Side-chain substitutions in a minibinder against a Gordonia DA1-like protein

The target is a protein DA1-like domain-containing protein from Gordonia, possibly represented here by a single domain. Its binding site consists of an exposed β-strand with neighbouring loops and helices.

Target sequence: MHEFNFHYCPRCADERVSAKEAGRLGLKALRDLQRLGMEFSIQPSFRMSEGEDRSPERRHLVTGWCSHWTINGKVTRVEVVLRRGLPRVDAISTFVHELGHAYARGEGFNASDSLEEGFCNAISYFYLNRFVPGSERHRNVIVNRSDNYGAGFREAMTILRDEGMPALLCRLKEGKAQ

Starting minibinder, 77 residues: MKVTLTRHLKRLGRPPLSISVEVTKNEDETSIKIEAAVPPFSEKIKEDDGLFDEEFLREYKEEAEQMIKEALAIIEQ

Co-folded model of the target and the binder:
């Protein structure tokens, strides 16, 4: 059962993926991003969250997260976790978004919260647009975000569109001590 | 030895949330620091800030406790 009707239309609810299929989609997304120039210095691990919570009164719904560990200030491990039972396009969108955070930690991004979150939304938007037919609703949600993170998305997309991925990545690493 | 574990949670219809646990171990002491942030992430959340209701604090306290256990497991190796 979906926890929020307004987030899952009946057609989207019918497209929920198994843990095995979500894993396959996630690994494909990782490979595709690598081929597009996102070389991961720290290879992220992947898992599905423990079974779906049966608390329908939850006021917020976590679809996924990125964890990173440091030992004495050095990032040693990154992990992407997806919630079980997401519809296919939501699973892909969430996984690519969290891969953005995993990449940021492994590559030492030093960007504002707005721009880093914007980057994660930008690669998710780009990925959905290029590889995922029928993702228009999900892309529109990203584009139409009006808050500080929407501004970060528009900034990241402008750089990506006008200057390309290497320039965007360079901007995101800007500010590191030399 | 210092170990941190940070989770950046993507939430439907809500701003993202960052939870960070830092464990520092010396010969004589182990100290634990917990931080949570909501957008803008530069603002840190104090437990008694009043920005969170009781249900939110209960949910993320459990998450933080699990994160502490994971960080301690690493530092005890």
């Amino acid at each position: 059962m979906h926890e929020f009707n307004f987030h899952y239309c009946p057609r989207c609810a019918d497209e929920r993926v198994s843990a095995k299929e979500a894993g396959r989609l996630g690994l494909k997304a990782l490979r595709d991003l690598q081929r597009l120039g996102m070389e991961f210095s720290i290879q992220p691990s992947f898992r599905m969250s423990e079974g779906e919570d049966r608390s329908p009164e939850r006021r917020h719904l976590v679809t996924g997260w990125c964890s990173h560990w440091t030992i004495n200030g050095k990032v040693t491990r990154v992990e992407v976790v997806l919630r079980r039972g997401l519809p296919r396009v939501d699973a892909i969108s969430t996984f690519v978004h969290e891969l953005g955070h995993a990449y940021a930690r492994g590559e030492g991004f030093n960007a504002s919260d707005s721009l880093e979150e914007g980057f994660c939304n930008a690669i998710s938007y780009f990925y959905l647009n290029r590889f995922v037919p029928g993702s228009e609703r999900h892309r529109n949600v990203i584009v139409n975000r009006s808050d500080n993170y929407g501004a970060g998305f528009r900034e990241a997309m402008t750089i990506l569109r006008d200057e390309g991925m290497p320039a965007l990545l360079c901007r995101l690493k800007e500010g590191k001590a030399q | 030895m210092k170990v941190t574990l940070t989770r950046h949670l993507k939430r439907l219809g809500r701003p993202p949330l960052s939870i960070s646990v830092e464990v520092t171990k010396n010969e004589d002491e182990t100290s634990i620091k917990i931080e949570a942030a909501v957008p803008p992430f530069s603002e840190k959340i104090k437990e008694d800030d009043g920005l969170f209701d009781e249900e939110f604090l209960r949910e993320y306290k459990e998450e933080a406790e699990q994160m502490i256990k994971e960080a301690l497991a690493i530092i005890e190796q």

All structures and binding effects described here are computed, and none has been measured.

The binder's first strand pairs with the target through backbone hydrogen bonds along target residues T63 to N72, while binder loops reach target L61, D113 and Y149. Each round modifies the incumbent, the best design so far, and is compared with it. Substitutions are carried forward only when they produce a new incumbent.

Round 1. I74R replaces an isoleucine in the binder's helix that rests on target W69. Predicted binding is essentially unchanged. The arginine still touches W69 but lies near the like-charged target R77, and binder F41 loses its contacts with target D113. The aliphatic part of arginine may stand in adequately for isoleucine.

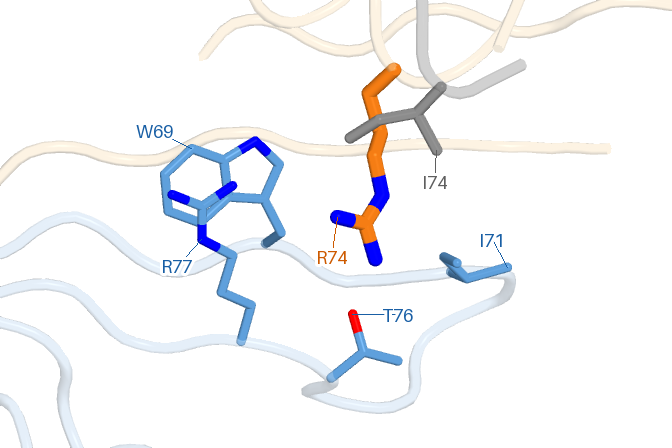
I74R near target W69 and R77, with the old side chain in gray, the new one in orange and target residues in blue. These views use one predicted model apiece and draw its polar contacts as dashes; the text goes by what most predictions agree on, which may be fewer bonds.

Round 2. R11E reverses the charge of a residue in the binder's first strand that lies against target V62. Predicted affinity decreases. The variant cannot be placed reliably on the target, so no contacts are available to explain the loss.

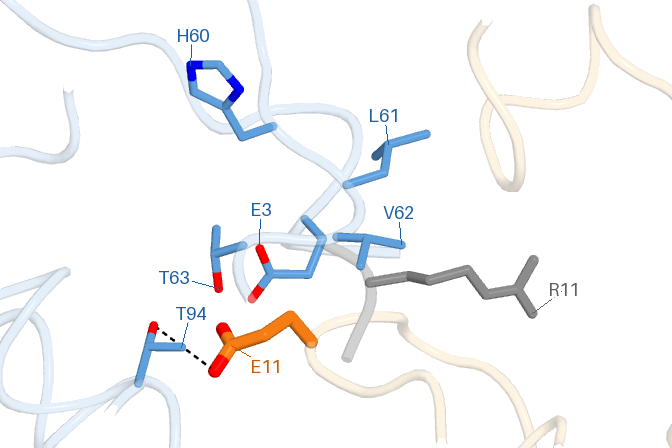
R11E with target H60, L61, V62 and T63.

Round 3. K10A shortens a binder lysine whose side chain touches target T94 and H97 and whose backbone pairs with target T63 and G64. Predicted affinity holds about level. Alanine gives up the side-chain contacts but keeps the pairing, which suggests that the lysine side chain brings little net benefit.

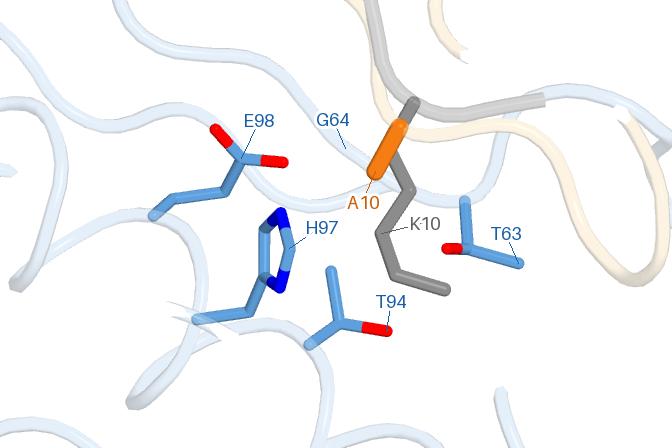
K10A with target T63, G64, T94 and H97.

Round 4. E55D shortens an acidic residue of the binder helix that only grazes target R58. The predicted effect is neutral. Aspartate makes no lasting target contact, and binder R11 comes away from target V62. Position 55 appears peripheral in this pose.

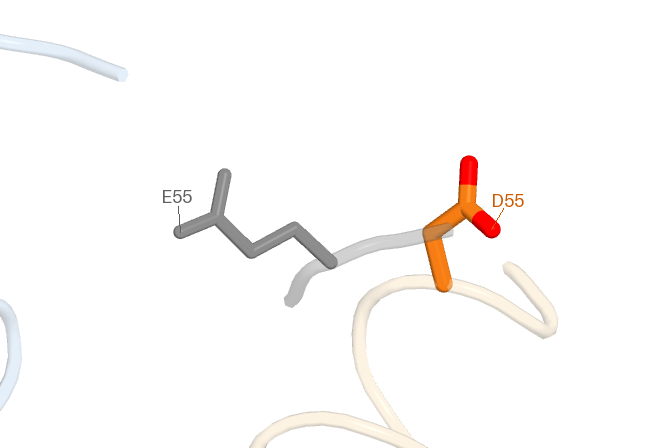
E55D, with the old binder superimposed on the new pose and no target residue near enough to draw.

Round 5. T4V alters a binder strand residue that hydrogen-bonds to target T70 through both backbone and side chain. Predicted binding stays about the same. Valine has no hydroxyl and keeps only the backbone pairing, which seems sufficient with a similarly shaped, strand-favoring side chain.

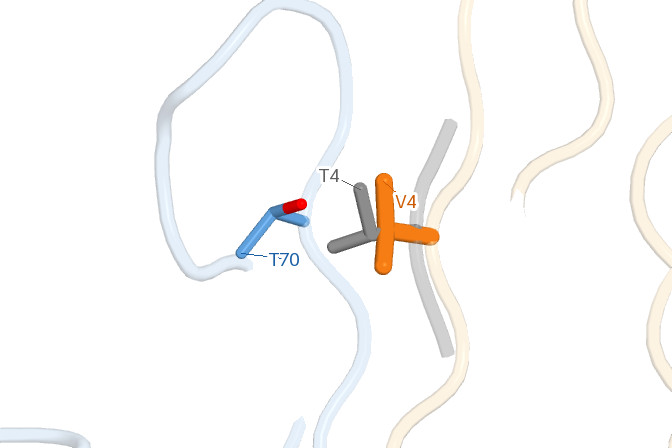
T4V beside target T70.

Round 6. E63F places an aromatic ring on the binder helix, where the glutamate has no persistent target contact. Predicted affinity rises sharply, and this design becomes the incumbent. F63 settles against target W65, although binder F41 loses its backbone hydrogen bond to target D113. The gain could come from covering the tryptophan, from removing a negative charge beside it, or from both.

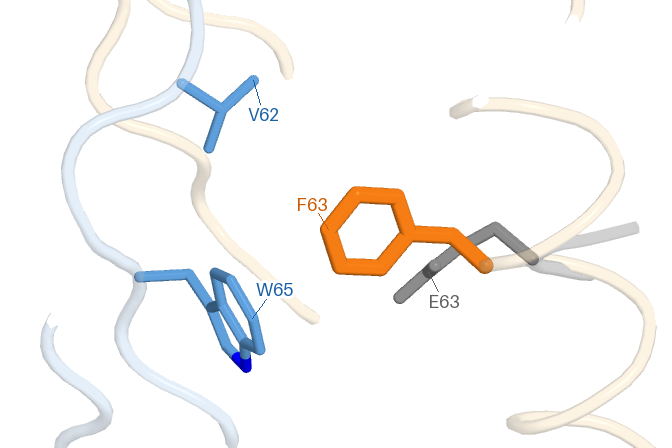
E63F with target V62 and W65.

Round 7. E55D is tried on the new incumbent, in which binder E55 forms a salt bridge with target R58. Predicted binding is essentially unchanged. The shorter aspartate loses the bridge and finds no other stable partner, so this ion pair probably contributes little.

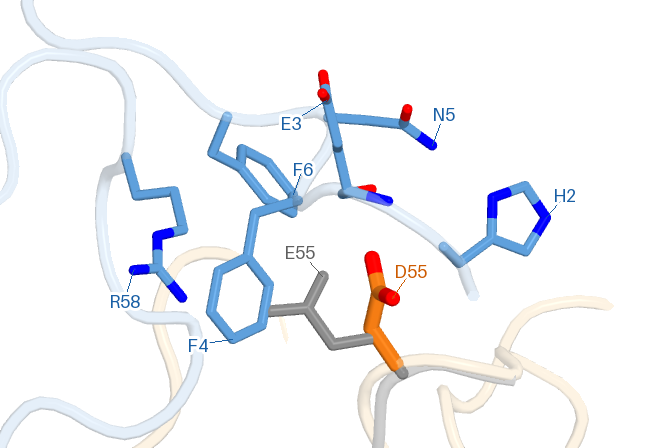
E55D with target R58 and H2 through F6.

Round 8. F63Q exchanges the binder ring lying on target W65 for a neutral amide. The variant comes out about even in the prediction, and F63 stays. Glutamine also rests on W65. The gain in round 6 therefore seems to depend on an uncharged side chain that reaches the tryptophan, without requiring aromaticity.

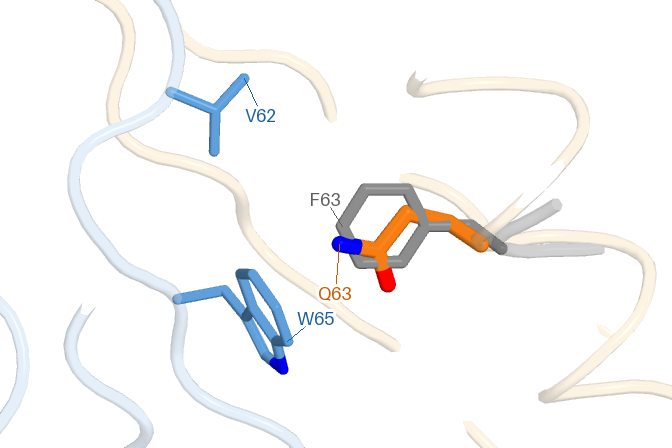
F63Q with target V62 and W65.

Round 9. K10E reverses the charge of the binder side chain that meets target T94 and H97. Predicted affinity falls. Glutamate keeps the backbone pairing and hydrogen-bonds to H97, but it sits close to target E98 and E117, and binder F56 loses contact with target L61. Because alanine is tolerated here, repulsion from these acids is a likelier cause than loss of the lysine.

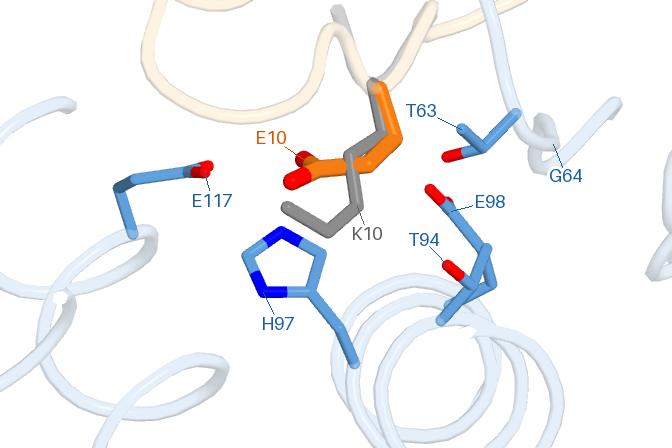
K10E with target T94, H97, E98 and E117.

Round 10. L5A trims a binder strand leucine that leans on target W69. Predicted binding is reduced. Alanine still touches the tryptophan but presumably covers less of it. Binder R11 and F56 also separate from target L61, and binder L12 from target R59, suggesting a wider loosening of the interface.

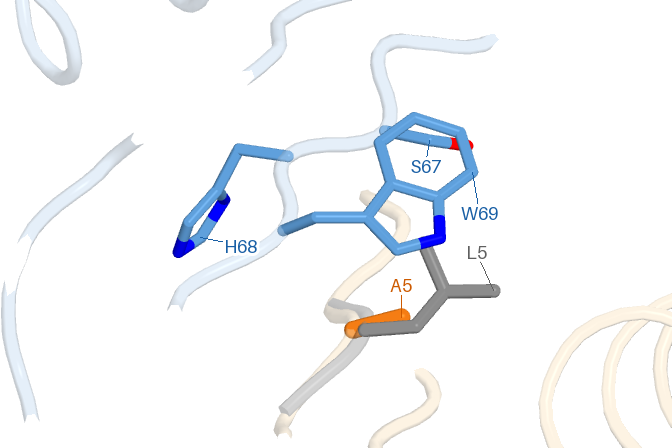
L5A with target S67, H68 and W69.

Round 11. R11E and S42R are made together. Binder R11 lies against target L61 and V62, while the binder loop residue S42 has no stable target contact. The predicted effect is strongly negative. E11 keeps the same neighbours, R42 finds no lasting partner, and binder H8 loses its hydrogen bond to target H101. Round 2 suggests that R11E contributes, but the share due to S42R is unknown.

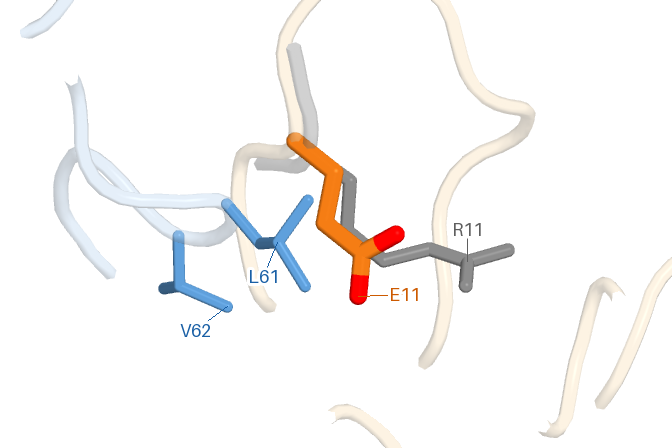
R11E with target L61 and V62.

Round 12. K10L is combined with P40G. Binder K10 touches target T94 and H97, and binder P40, in a loop, brushes target N148 and Y149. Predicted affinity increases, and both substitutions enter the incumbent. L10 preserves the lysine's contacts and adds a backbone hydrogen bond to target E98. G40 lightly touches target D113 and N148, while binder P39 no longer rests on Y149. Leucine may fit the helical surface better, and glycine may let the loop relax, but neither effect is isolated.

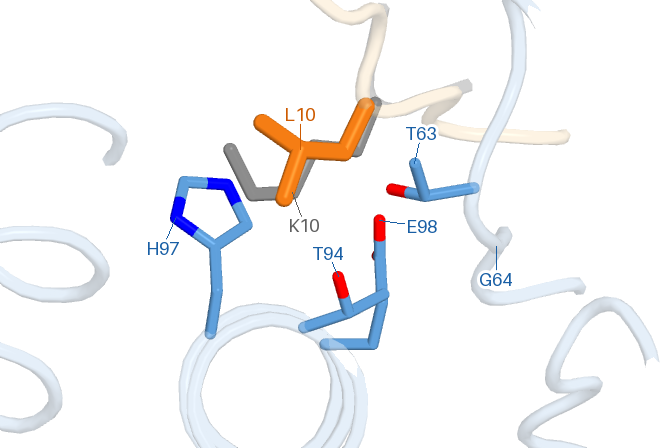
K10L with target T94, H97 and E98.

Round 13. L9M and E55P change a binder strand leucine that touches target V62 and a helix glutamate that now touches target H2. The pair comes out behind in the prediction. M9 reaches both V62 and target W65, P55 has no lasting target contact, and binder R7 loses its packing against target S67. Proline may disturb the helix, although a cost from methionine cannot be excluded.

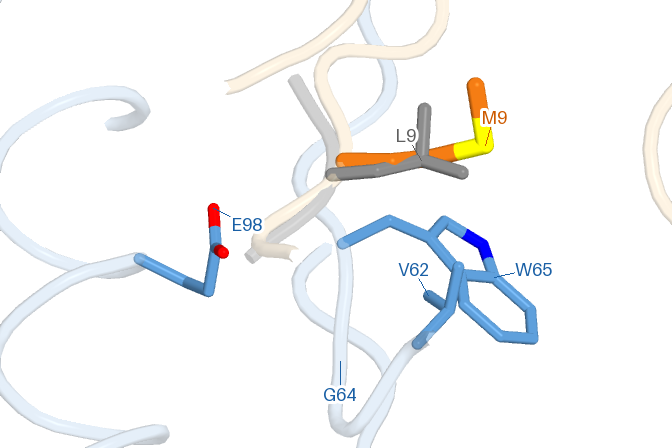
L9M with target V62, G64 and W65.

Round 14. P39I replaces a binder loop proline that sits against target D113. Predicted affinity hardly moves. Isoleucine contacts target D113 and E117, binder R14 meets target L61, and binder F41 gains a contact with target Y149 as binder P16 loses its own. These rearrangements may roughly cancel.

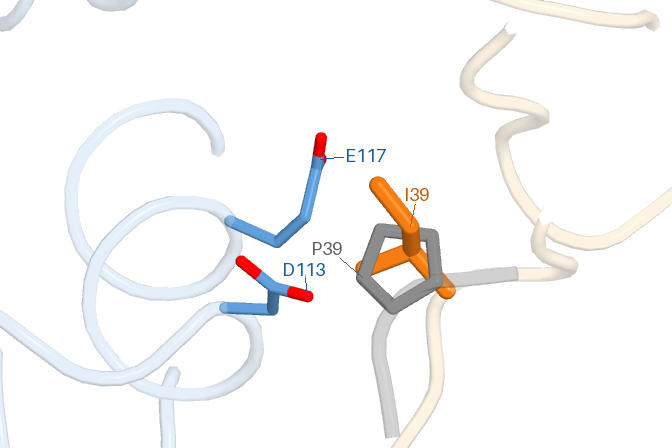
P39I with target D113 and E117.

Round 15. K2H and R7M both alter the binder's first strand. K2 makes backbone hydrogen bonds with target N72, while R7 lies across target W65 and S67, hydrogen-bonds to S67 and sits near target R47. Predicted binding is greatly reduced. Binder H2 keeps the bonds to N72, but M7 retains only the W65 contact. Binder E59 trades contact with target V62 for a hydrogen bond to target H60. Loss of the S67 interactions plausibly outweighs any relief of repulsion from R47, though K2H may also contribute.

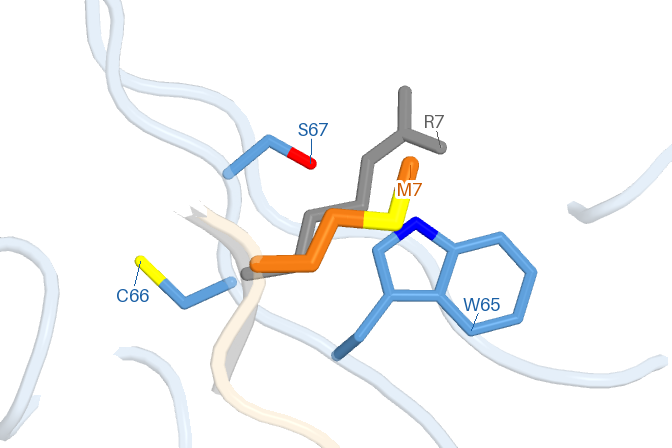
R7M with target W65, C66 and S67.

Round 16. E70R reverses the charge of a binder helix residue in marginal contact with target W69. Predicted affinity falls steeply. The new arginine lies near target R47, and binder E59 comes away from target V62. Repulsion is a likely cause, especially as binder R7 already places a positive charge near R47.

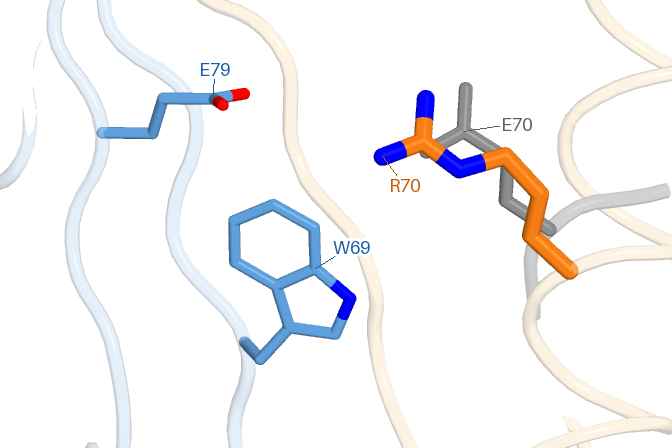
E70R with target W69 and E79.

Round 17. A64I enlarges a binder helix residue that has no sustained target contact. Predicted binding is improved, and the substitution is kept. Isoleucine makes no steady contact either. Elsewhere, binder H8 gains a hydrogen bond to target E117 and binder F41 meets target Y149, while binder R11 and E59 leave target L61 and V62, respectively. The effect is probably indirect, perhaps through altered packing within the binder.

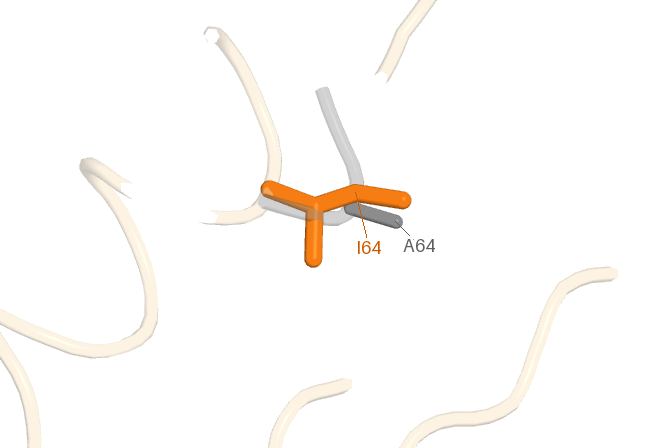
A64I, with no target residue close enough to be shown.

The best design overall is that of round 17, which carries K10L, P40G, E63F and A64I. It comes out far ahead of the starting design in the prediction, and its interface is modelled with confidence.

Final sequence: MKVTLTRHLLRLGRPPLSISVEVTKNEDETSIKIEAAVPGFSEKIKEDDGLFDEEFLREYKEFIEQMIKEALAIIEQ

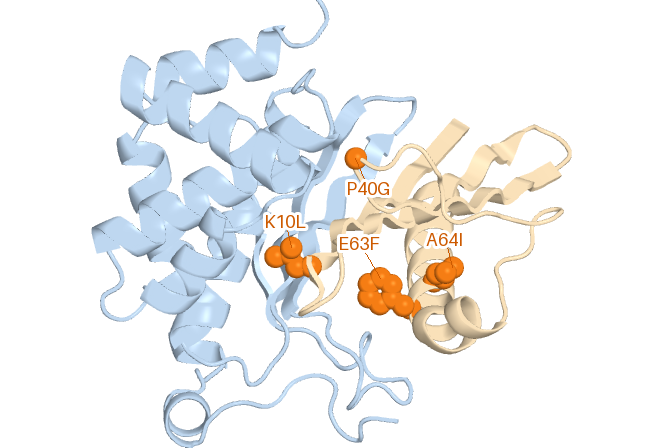
The final complex, with the target in pale blue, the binder in pale orange and the side chains that differ from the start as orange spheres.

Against this target, the predictions favor a binder strand that pairs along target T63 to N72, with side chains covering the adjacent tryptophans. Leucine is preferred to alanine at binder position 5, against target W69. Arginine appears worth keeping at position 7, where it meets target W65 and S67, although the evidence comes from a double substitution. Binder H8, never varied, hydrogen-bonds to target H101 and E117. At binder position 10, leucine is favored in combination with glycine at 40, in the loop that meets target D113, N148 and Y149.

On the binder helix, the predictions favor an uncharged residue at 63 that reaches target W65, either phenylalanine or glutamine, and isoleucine over alanine at 64. Binder positions 4, 39, 55 and 74 tolerate the single substitutions tried. The predictions disfavor glutamate at binder position 10, near target E98 and E117, glutamate at binder position 11, and arginine at binder position 70, near target R47. A proline in the binder helix is also suspect, though it is not tested alone.